Interviewer: The target is a histidine kinase from a Planctomycetota bacterium, possibly just one domain, and the binder is a nanobody.

Target: MIRVSHIIANRARPFILDATMSIAEASRFLRKHHVGGAPVTADGRLVGFCSERDIVYRLVGDGRDPDKTVVAEIMSTNVITASPGETALECEDKMREAHVRHLPILEDGEVVACISLRNVLKSELAEYKLEVDCLTDYIRGA

Starting nanobody: QVQLVESGGGLVQAGGSLRLSCAASGSFSSNAMMGWYRQAPGKQRELVAAINSGDIKLYADSVKGRFTLSRDNAKNTVYLQMNSLKPEDTAVYYCNVKDDDEYWGQGTQVTVSS

Backbone model:
């Protein structure tokens, strides 16, 4: 059973957008850090989530100017989150049910990490591989 | 059906103050963000101020320190106190409620004369 605290144990600080950052700046930030989305904060507090999908649908699709549109205008405001004590499976279920690919991790009201569906699936696959290797060694050693 | 009713706009001299109100009625998410946008002639509508369900407020840089957003949850009403008004604040101000959907008021004109 893999917990979020294990997935995020050695991570650097999360990549976070400010709510009043322009979409042009935000897009450069996402590109620079190779992330498909990021949590959005105002004064250090979580207020939303902005993804490449939001930019395609709500900025480009609506013909809006990326230099004159700020993150808060197009971000998702109904943000599903998790805590470090939750399991990878619980997080996968949350992301599937909410149709999101990213899940901000909150601890004491602060964003301490952001995990992706890819992160969760890689951790589950690694756990499964270890389990298979252990079973294989047991059978051969017997 | 969500309905948004703005009030409080008008004509004011530079340096003056106005207070805008937006009363929201109908069914929308308790997680909705509420706030104000503005649109000057020939310009794109822009965010002025917003408040989320946890009372976290955000302001456009151009209004920070001059405008104050507040909310009365019992009345589903948001207020925008606009102080130290400048001619560049002249615009139609729209109330906005945003959850999975987005709802707009009809707008109220604010005109700041020099």
């Amino acid at each position: 059973m893999i917990r979020v605290s294990h997935i995020i144990a050695n991570r650097a600080r999360p990549f976070i957008l400010d709510a009043t950052m322009s979409i042009a700046e935000a897009s450069r930030f996402l590109r620079k850090h190779h992330v498909g989305g990021a949590p959005v904060t105002a004064d250090g507090r979580l207020v939303g989530f902005c993804s490449e999908r939001d930019i395609v649908y709500r900025l480009v699709g609506d013909g809006r100017d990326p230099d004159k549109t700020v993150v808060a205008e197009i971000m998702s405001t109904n943000v599903i989150t998790a805590s470090p004590g939750e399991t990878a499976l619980e997080c996968e279920d949350k992301m599937r049910e909410a149709h999101v690919r990213h899940l901000p991790i909150l601890e004491d009201g602060e964003v301490v990490a952001c995990i992706s569906l890819r992160n969760v699936l890689k951790s589950e696959l690694a756990e499964y591989k270890l389990e298979v290797d252990c079973l294989t060694d047991y059978i051969r050693g017997a | 059906q969500v309905q948004l009713v703005e009030s409080g706009g008008g004509l004011v001299q530079a340096g003056g103050s106005l207070r805008l109100s937006c009363a929201a009625s109908g069914s929308f998410s308790s997680n909705a963000m509420m706030g104000w946008y503005r649109q000057a002639p020939g310009k794109q509508r822009e965010l002025v101020a917003a408040i989320n369900s946890g009372d976290i407020k955000l302001y456009a840089d151009s209004v920070k320190g001059r405008f104050t957003l507040s909310r009365d949850n019992a009345k589903n009403t948001v207020y925008l106190q606009m102080n130290s008004l400048k001619p560049e604040d002249t615009a139609v101000y729209y109330c906005n409620v945003k959850d999975d959907d987005e709802y707009w008021g009809q707008g109220t004109q604010v005109t700041v004369s020099s």

Where do they meet?

Designer: Mostly on target loops and strands. Numbering each chain sequentially, nanobody CDR2 lies against target R45, V47 and A72, while CDR1 and CDR3 approach target M75 and T77. The framework meets target D65, T69, V70 and E73. Every structure and outcome here is computed, and none is measured.

Interviewer: The first candidate makes S29T and L58I. S29 has no consistent contact, and L58 rests on target A72. What happens?

Designer: The pair is predicted to be advantageous and becomes the incumbent, the design that later changes build on. T29 stays free, but I58 reaches target A19, V47 and A72. Its branching probably suits this hydrophobic patch, although nanobody K98 loses a hydrogen bond to target A72.

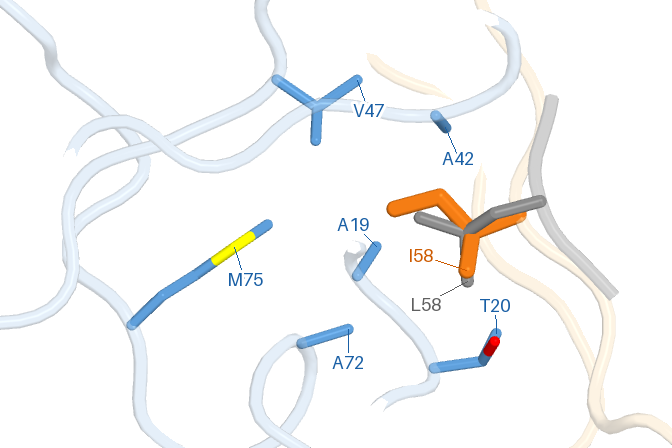
L58I near target A19, V47 and A72, with the old side chain gray, the new one orange and target residues blue. Dashes in these pictures mark polar contacts in a single prediction; some don't hold up in repeat predictions, and the text doesn't count them.

Interviewer: What about N31G and D100Y, where both original residues graze target N78?

Designer: They are predicted to be tolerated, without gain, so the incumbent stays. Y100 leans on target N78, while G31 only brushes T77 and N78. The added packing apparently counts for little here.

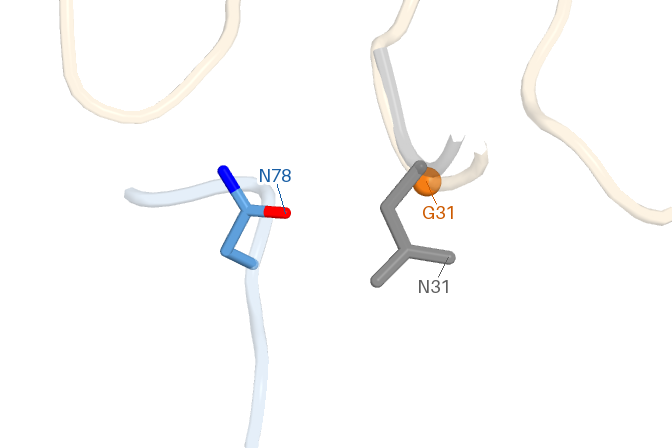
N31G beside target N78.

Interviewer: Take M33L, N52F and I56V. M33 sits against target M75 and T77, N52 skims L46 and V47, and I56 contacts R45 and V47.

Designer: That combination is expected to reduce affinity sharply. F52 covers target V47 and M75, and V56 meets A42 and R45. However, L33 hardly reaches the target, and nanobody I58 trades target V47 and A72 for T20. The lost packing may outweigh the new.

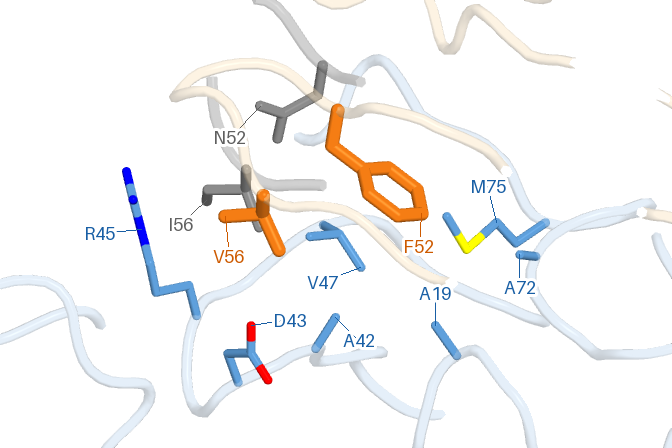
I56V and N52F near target A42, R45, V47 and M75.

Interviewer: And I58Q, K98R and D99T? I58 occupies the hydrophobic patch, K98 hydrogen-bonds to the backbone of target E73, and D99 grazes target T77.

Designer: These are predicted to be severely damaging. No reliable binding arrangement emerges, so the new contacts are unknown. Polar glutamine may suit the patch poorly, but the three effects cannot be separated.

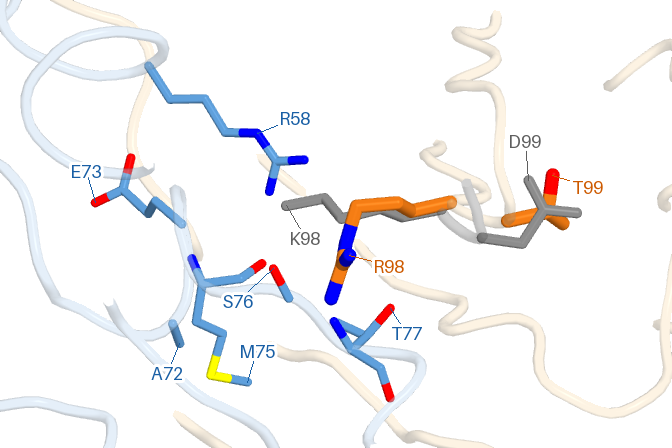
K98R and D99T, overlaid on the incumbent's pose, near target R58, E73 and T77.

Interviewer: Consider M33I, G54K and I56Y. M33 contacts target M75 and T77, G54 brushes R45, and I56 lies against R45 and V47.

Designer: Expected affinity falls steeply, and the nanobody cannot be placed with confidence. Lysine could repel target R45, tyrosine could crowd the site, or isoleucine could lack methionine's reach.

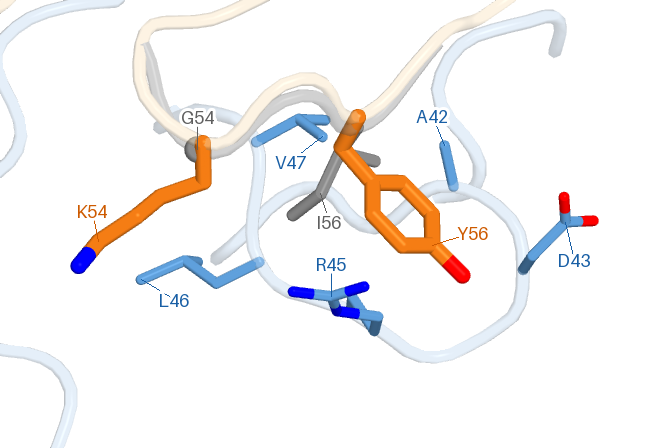
I56Y and G54K, overlaid on the incumbent's pose, near target R45 and V47.

Interviewer: How do N52F, G54D and D100E fare? The originals only skim the target: N52 at L46 and V47, G54 at R45, and D100 at N78.

Designer: Predicted affinity is essentially unchanged, and the incumbent stays. F52 contacts target V47 and M75, D54 forms a salt bridge with R45, and E100 hydrogen-bonds to N78. But nanobody M33 loses target M75 and T77, so gains and losses may cancel.

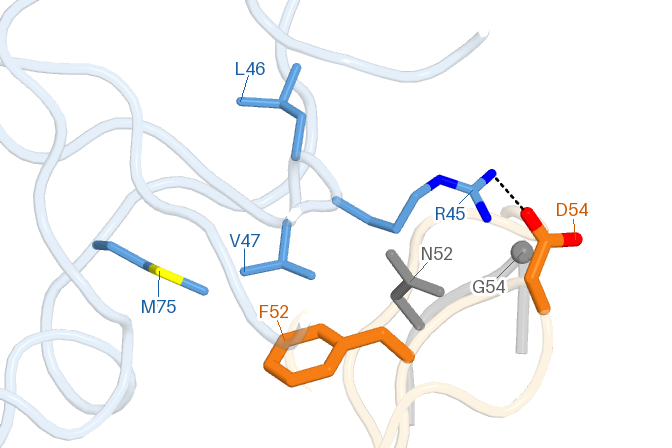
N52F and G54D near target R45, V47 and M75.

Interviewer: What of N52I, K57F and D99L? N52 lightly touches target L46 and V47, as K57 does A42 and D99 does T77.

Designer: They are predicted to be damaging. I52 meets target V47, while F57 and L99 find no lasting partner. The nanobody shifts, its M33 moving to target A72 and E73 and its Q44 losing a hydrogen bond to target D65. That displacement may explain the cost.

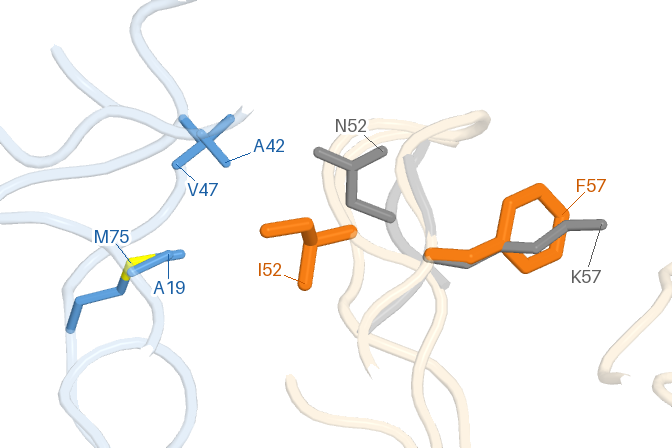
N52I and K57F near target A42 and V47, with the incumbent overlaid on the new pose.

Interviewer: Next come G54Q, I56E and K98Y. G54 grazes target R45, I56 rests on R45 and V47, and K98 bonds to the E73 backbone.

Designer: The set is expected to reduce affinity greatly and yields no dependable pose. Tyrosine may be unable to reproduce lysine's hydrogen bond, and glutamate may sit badly against hydrophobic target V47.

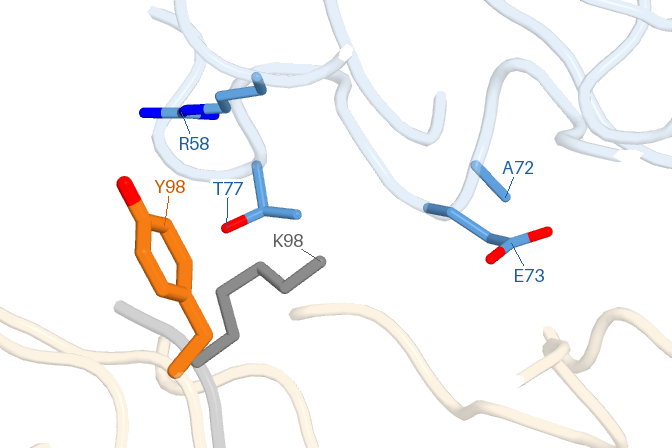
K98Y, overlaid on the incumbent's pose, near target R58, E73 and T77.

Interviewer: Suppose N31G, I56V and D100Y come together. N31 and D100 brush target N78, and I56 contacts target R45 and V47.

Designer: This candidate is expected to enhance affinity and becomes the incumbent. V56 keeps both contacts, the G31 backbone hydrogen-bonds to target T77, and Y100 lies against target N78, which gains hydrogen bonds from nanobody T29 and D99. N31G and D100Y were neutral as a pair, so I56V makes the difference in this setting. Perhaps the smaller side chain lets the other loops settle closer.

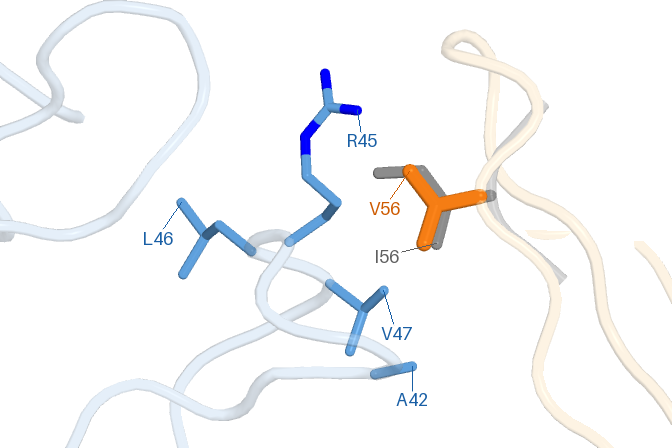
I56V near target R45 and V47.

Interviewer: From there, what about T29S, N52S and E102T? T29 bonds to target N78, N52 skims L46 and V47, and E102 grazes E73.

Designer: Together they are predicted to be damaging. S29 keeps its bond, S52 meets target V47, and T102 has no stable contact. Nanobody G31 loses its bond to target T77, a plausible cause.

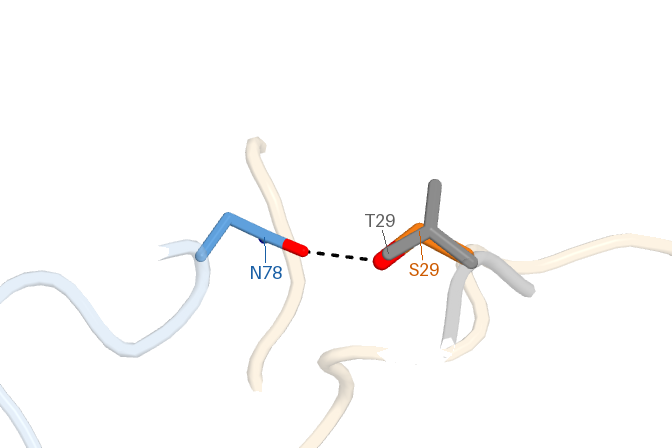
T29S beside target N78.

Interviewer: And G31D, D99Y and Y100R? G31 bonds to target T77, while D99 bonds to target N78 and Y100 rests against it.

Designer: A large drop in affinity is predicted. None of the new residues holds a contact, nanobody T29 loses target N78, and nanobody K98 loses target T77. The polar network there seems to come apart.

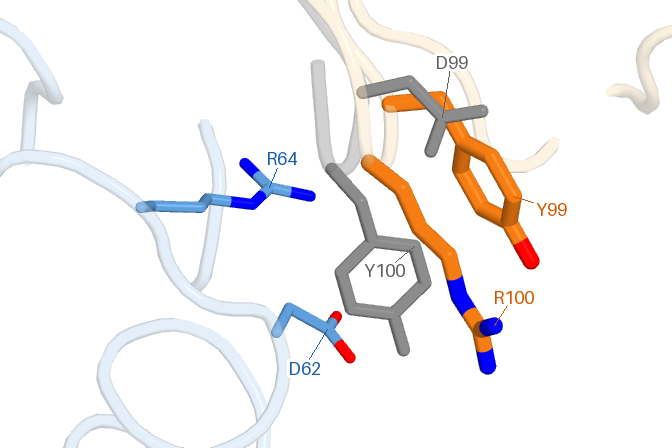
Y100R and D99Y with target D62 and R64, the incumbent overlaid on the new pose.

Interviewer: Another candidate has G31S, V56T and I58M. G31 bonds to target T77, V56 contacts R45 and V47, and I58 covers A19, V47 and A72.

Designer: It is predicted to be strongly damaging. S31 bonds to target N78, but nanobody T29 and D99 no longer do. T56 exchanges target R45 for A42, and M58 loses target A72. Both disturbed regions probably contribute.

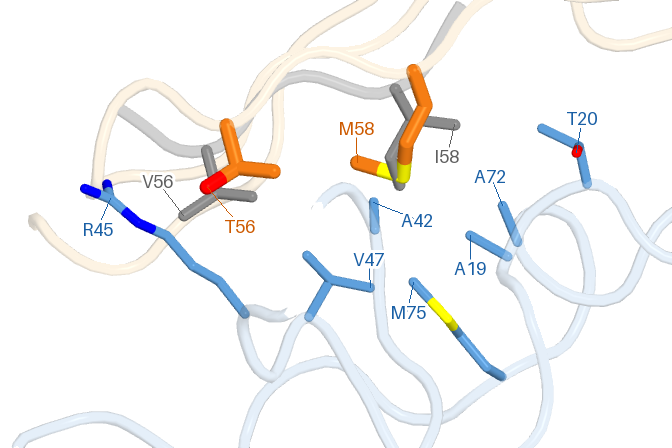
I58M and V56T near target A19, A42, V47 and A72.

Interviewer: What follows from A32G, D99Q and Y100F? A32 brushes target T77, D99 bonds to N78, and Y100 leans on N78.

Designer: They are expected to reduce affinity markedly. F100 preserves the packing, but Q99 merely grazes target T77 and N78, and G32 has no regular contact. Nanobody T29, G31 and Q44 each lose a hydrogen bond, suggesting that the ring alone cannot hold the loops in place.

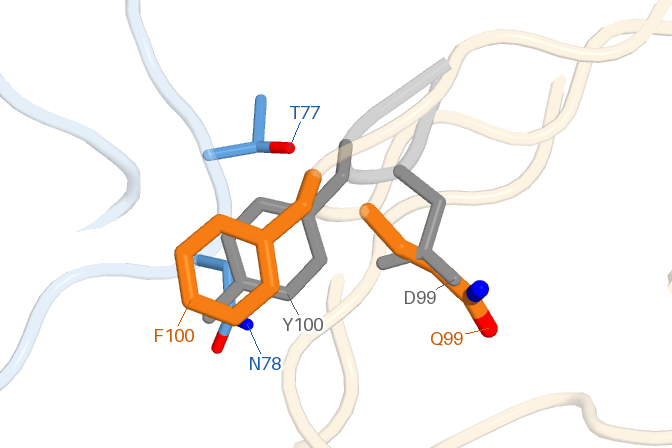
D99Q and Y100F near target T77 and N78.

Interviewer: How about K57R, Y59P and D99G? K57 skims target A42, Y59 skims T20, and D99 bonds to N78.

Designer: The prediction is that they are highly damaging. R57 and P59 stay peripheral, and G99 only brushes target T77. Nanobody T29 and G31 lose their bonds, and M33 loses target M75. Removing aspartate may unravel the network, though proline could also distort the backbone.

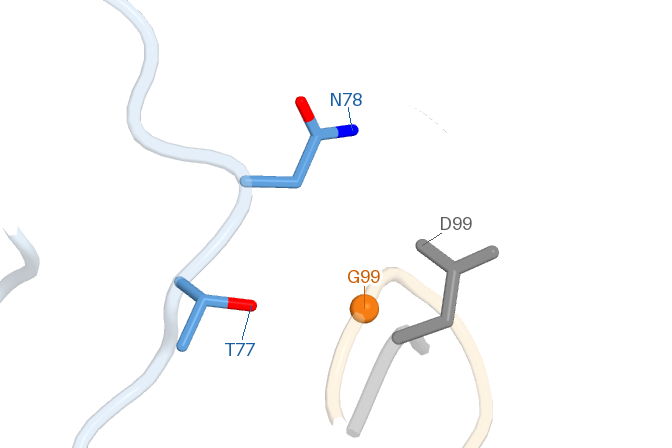
D99G near target T77 and N78.

Interviewer: And F28L with S53V, where neither original residue keeps a target contact?

Designer: The pair is predicted to be tolerated, leaving the incumbent in place. Neither replacement engages the target, which probably explains the indifference.

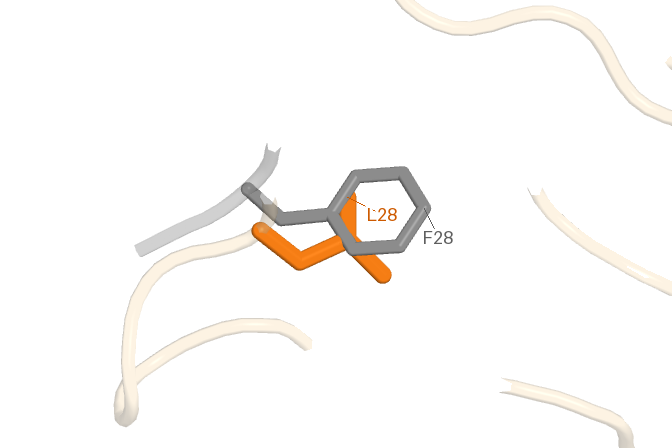
F28L, with no target residue close enough to draw.

Interviewer: Which design comes out best overall?

Designer: The one carrying S29T, N31G, I56V, L58I and D100Y. Its interface is confidently modelled, and its changes are expected to enhance affinity greatly over the start.

Final nanobody: QVQLVESGGGLVQAGGSLRLSCAASGSFTSGAMMGWYRQAPGKQRELVAAINSGDVKIYADSVKGRFTLSRDNAKNTVYLQMNSLKPEDTAVYYCNVKDYDEYWGQGTQVTVSS

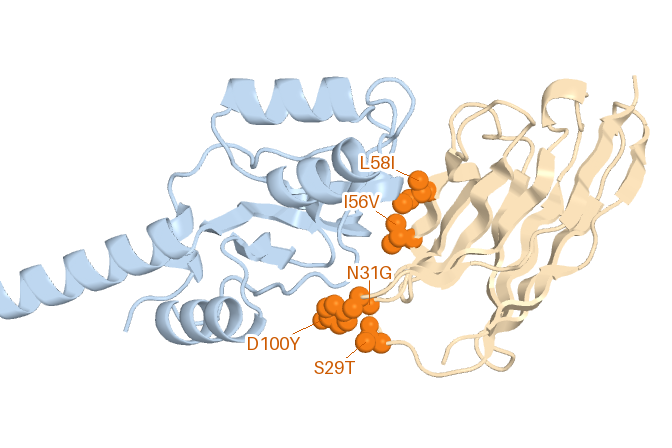
The final complex, with the target pale blue, the nanobody pale orange and side chains that differ from the start as orange spheres.

Interviewer: So what does this target want from a binder?

Designer: The predictions favor compact, branched hydrophobic side chains in CDR2: V56 against target R45 and V47, and I58 against A19, V47 and A72. Nearby, the nanobody's flexible M33 spans target V47, M75 and T77. In the framework, Y37 and L47 cover target E73, while polar Q44 bonds to target D65 and T69.

They also favor a hydrogen-bond network. Nanobody K98 reaches the backbone of target E73, the G31 and K98 backbones bond to target T77, and short, polar T29 and D99 bond to target N78, with aromatic Y100 alongside.

The changes come in groups, so rules for single positions are tentative. Still, every candidate replacing nanobody M33, K98 or D99, or putting a polar side chain at 56 or 58, has lower predicted affinity. The predictions favor avoiding those changes, and they show no benefit from new contacts, even a salt bridge, that come at the expense of existing packing.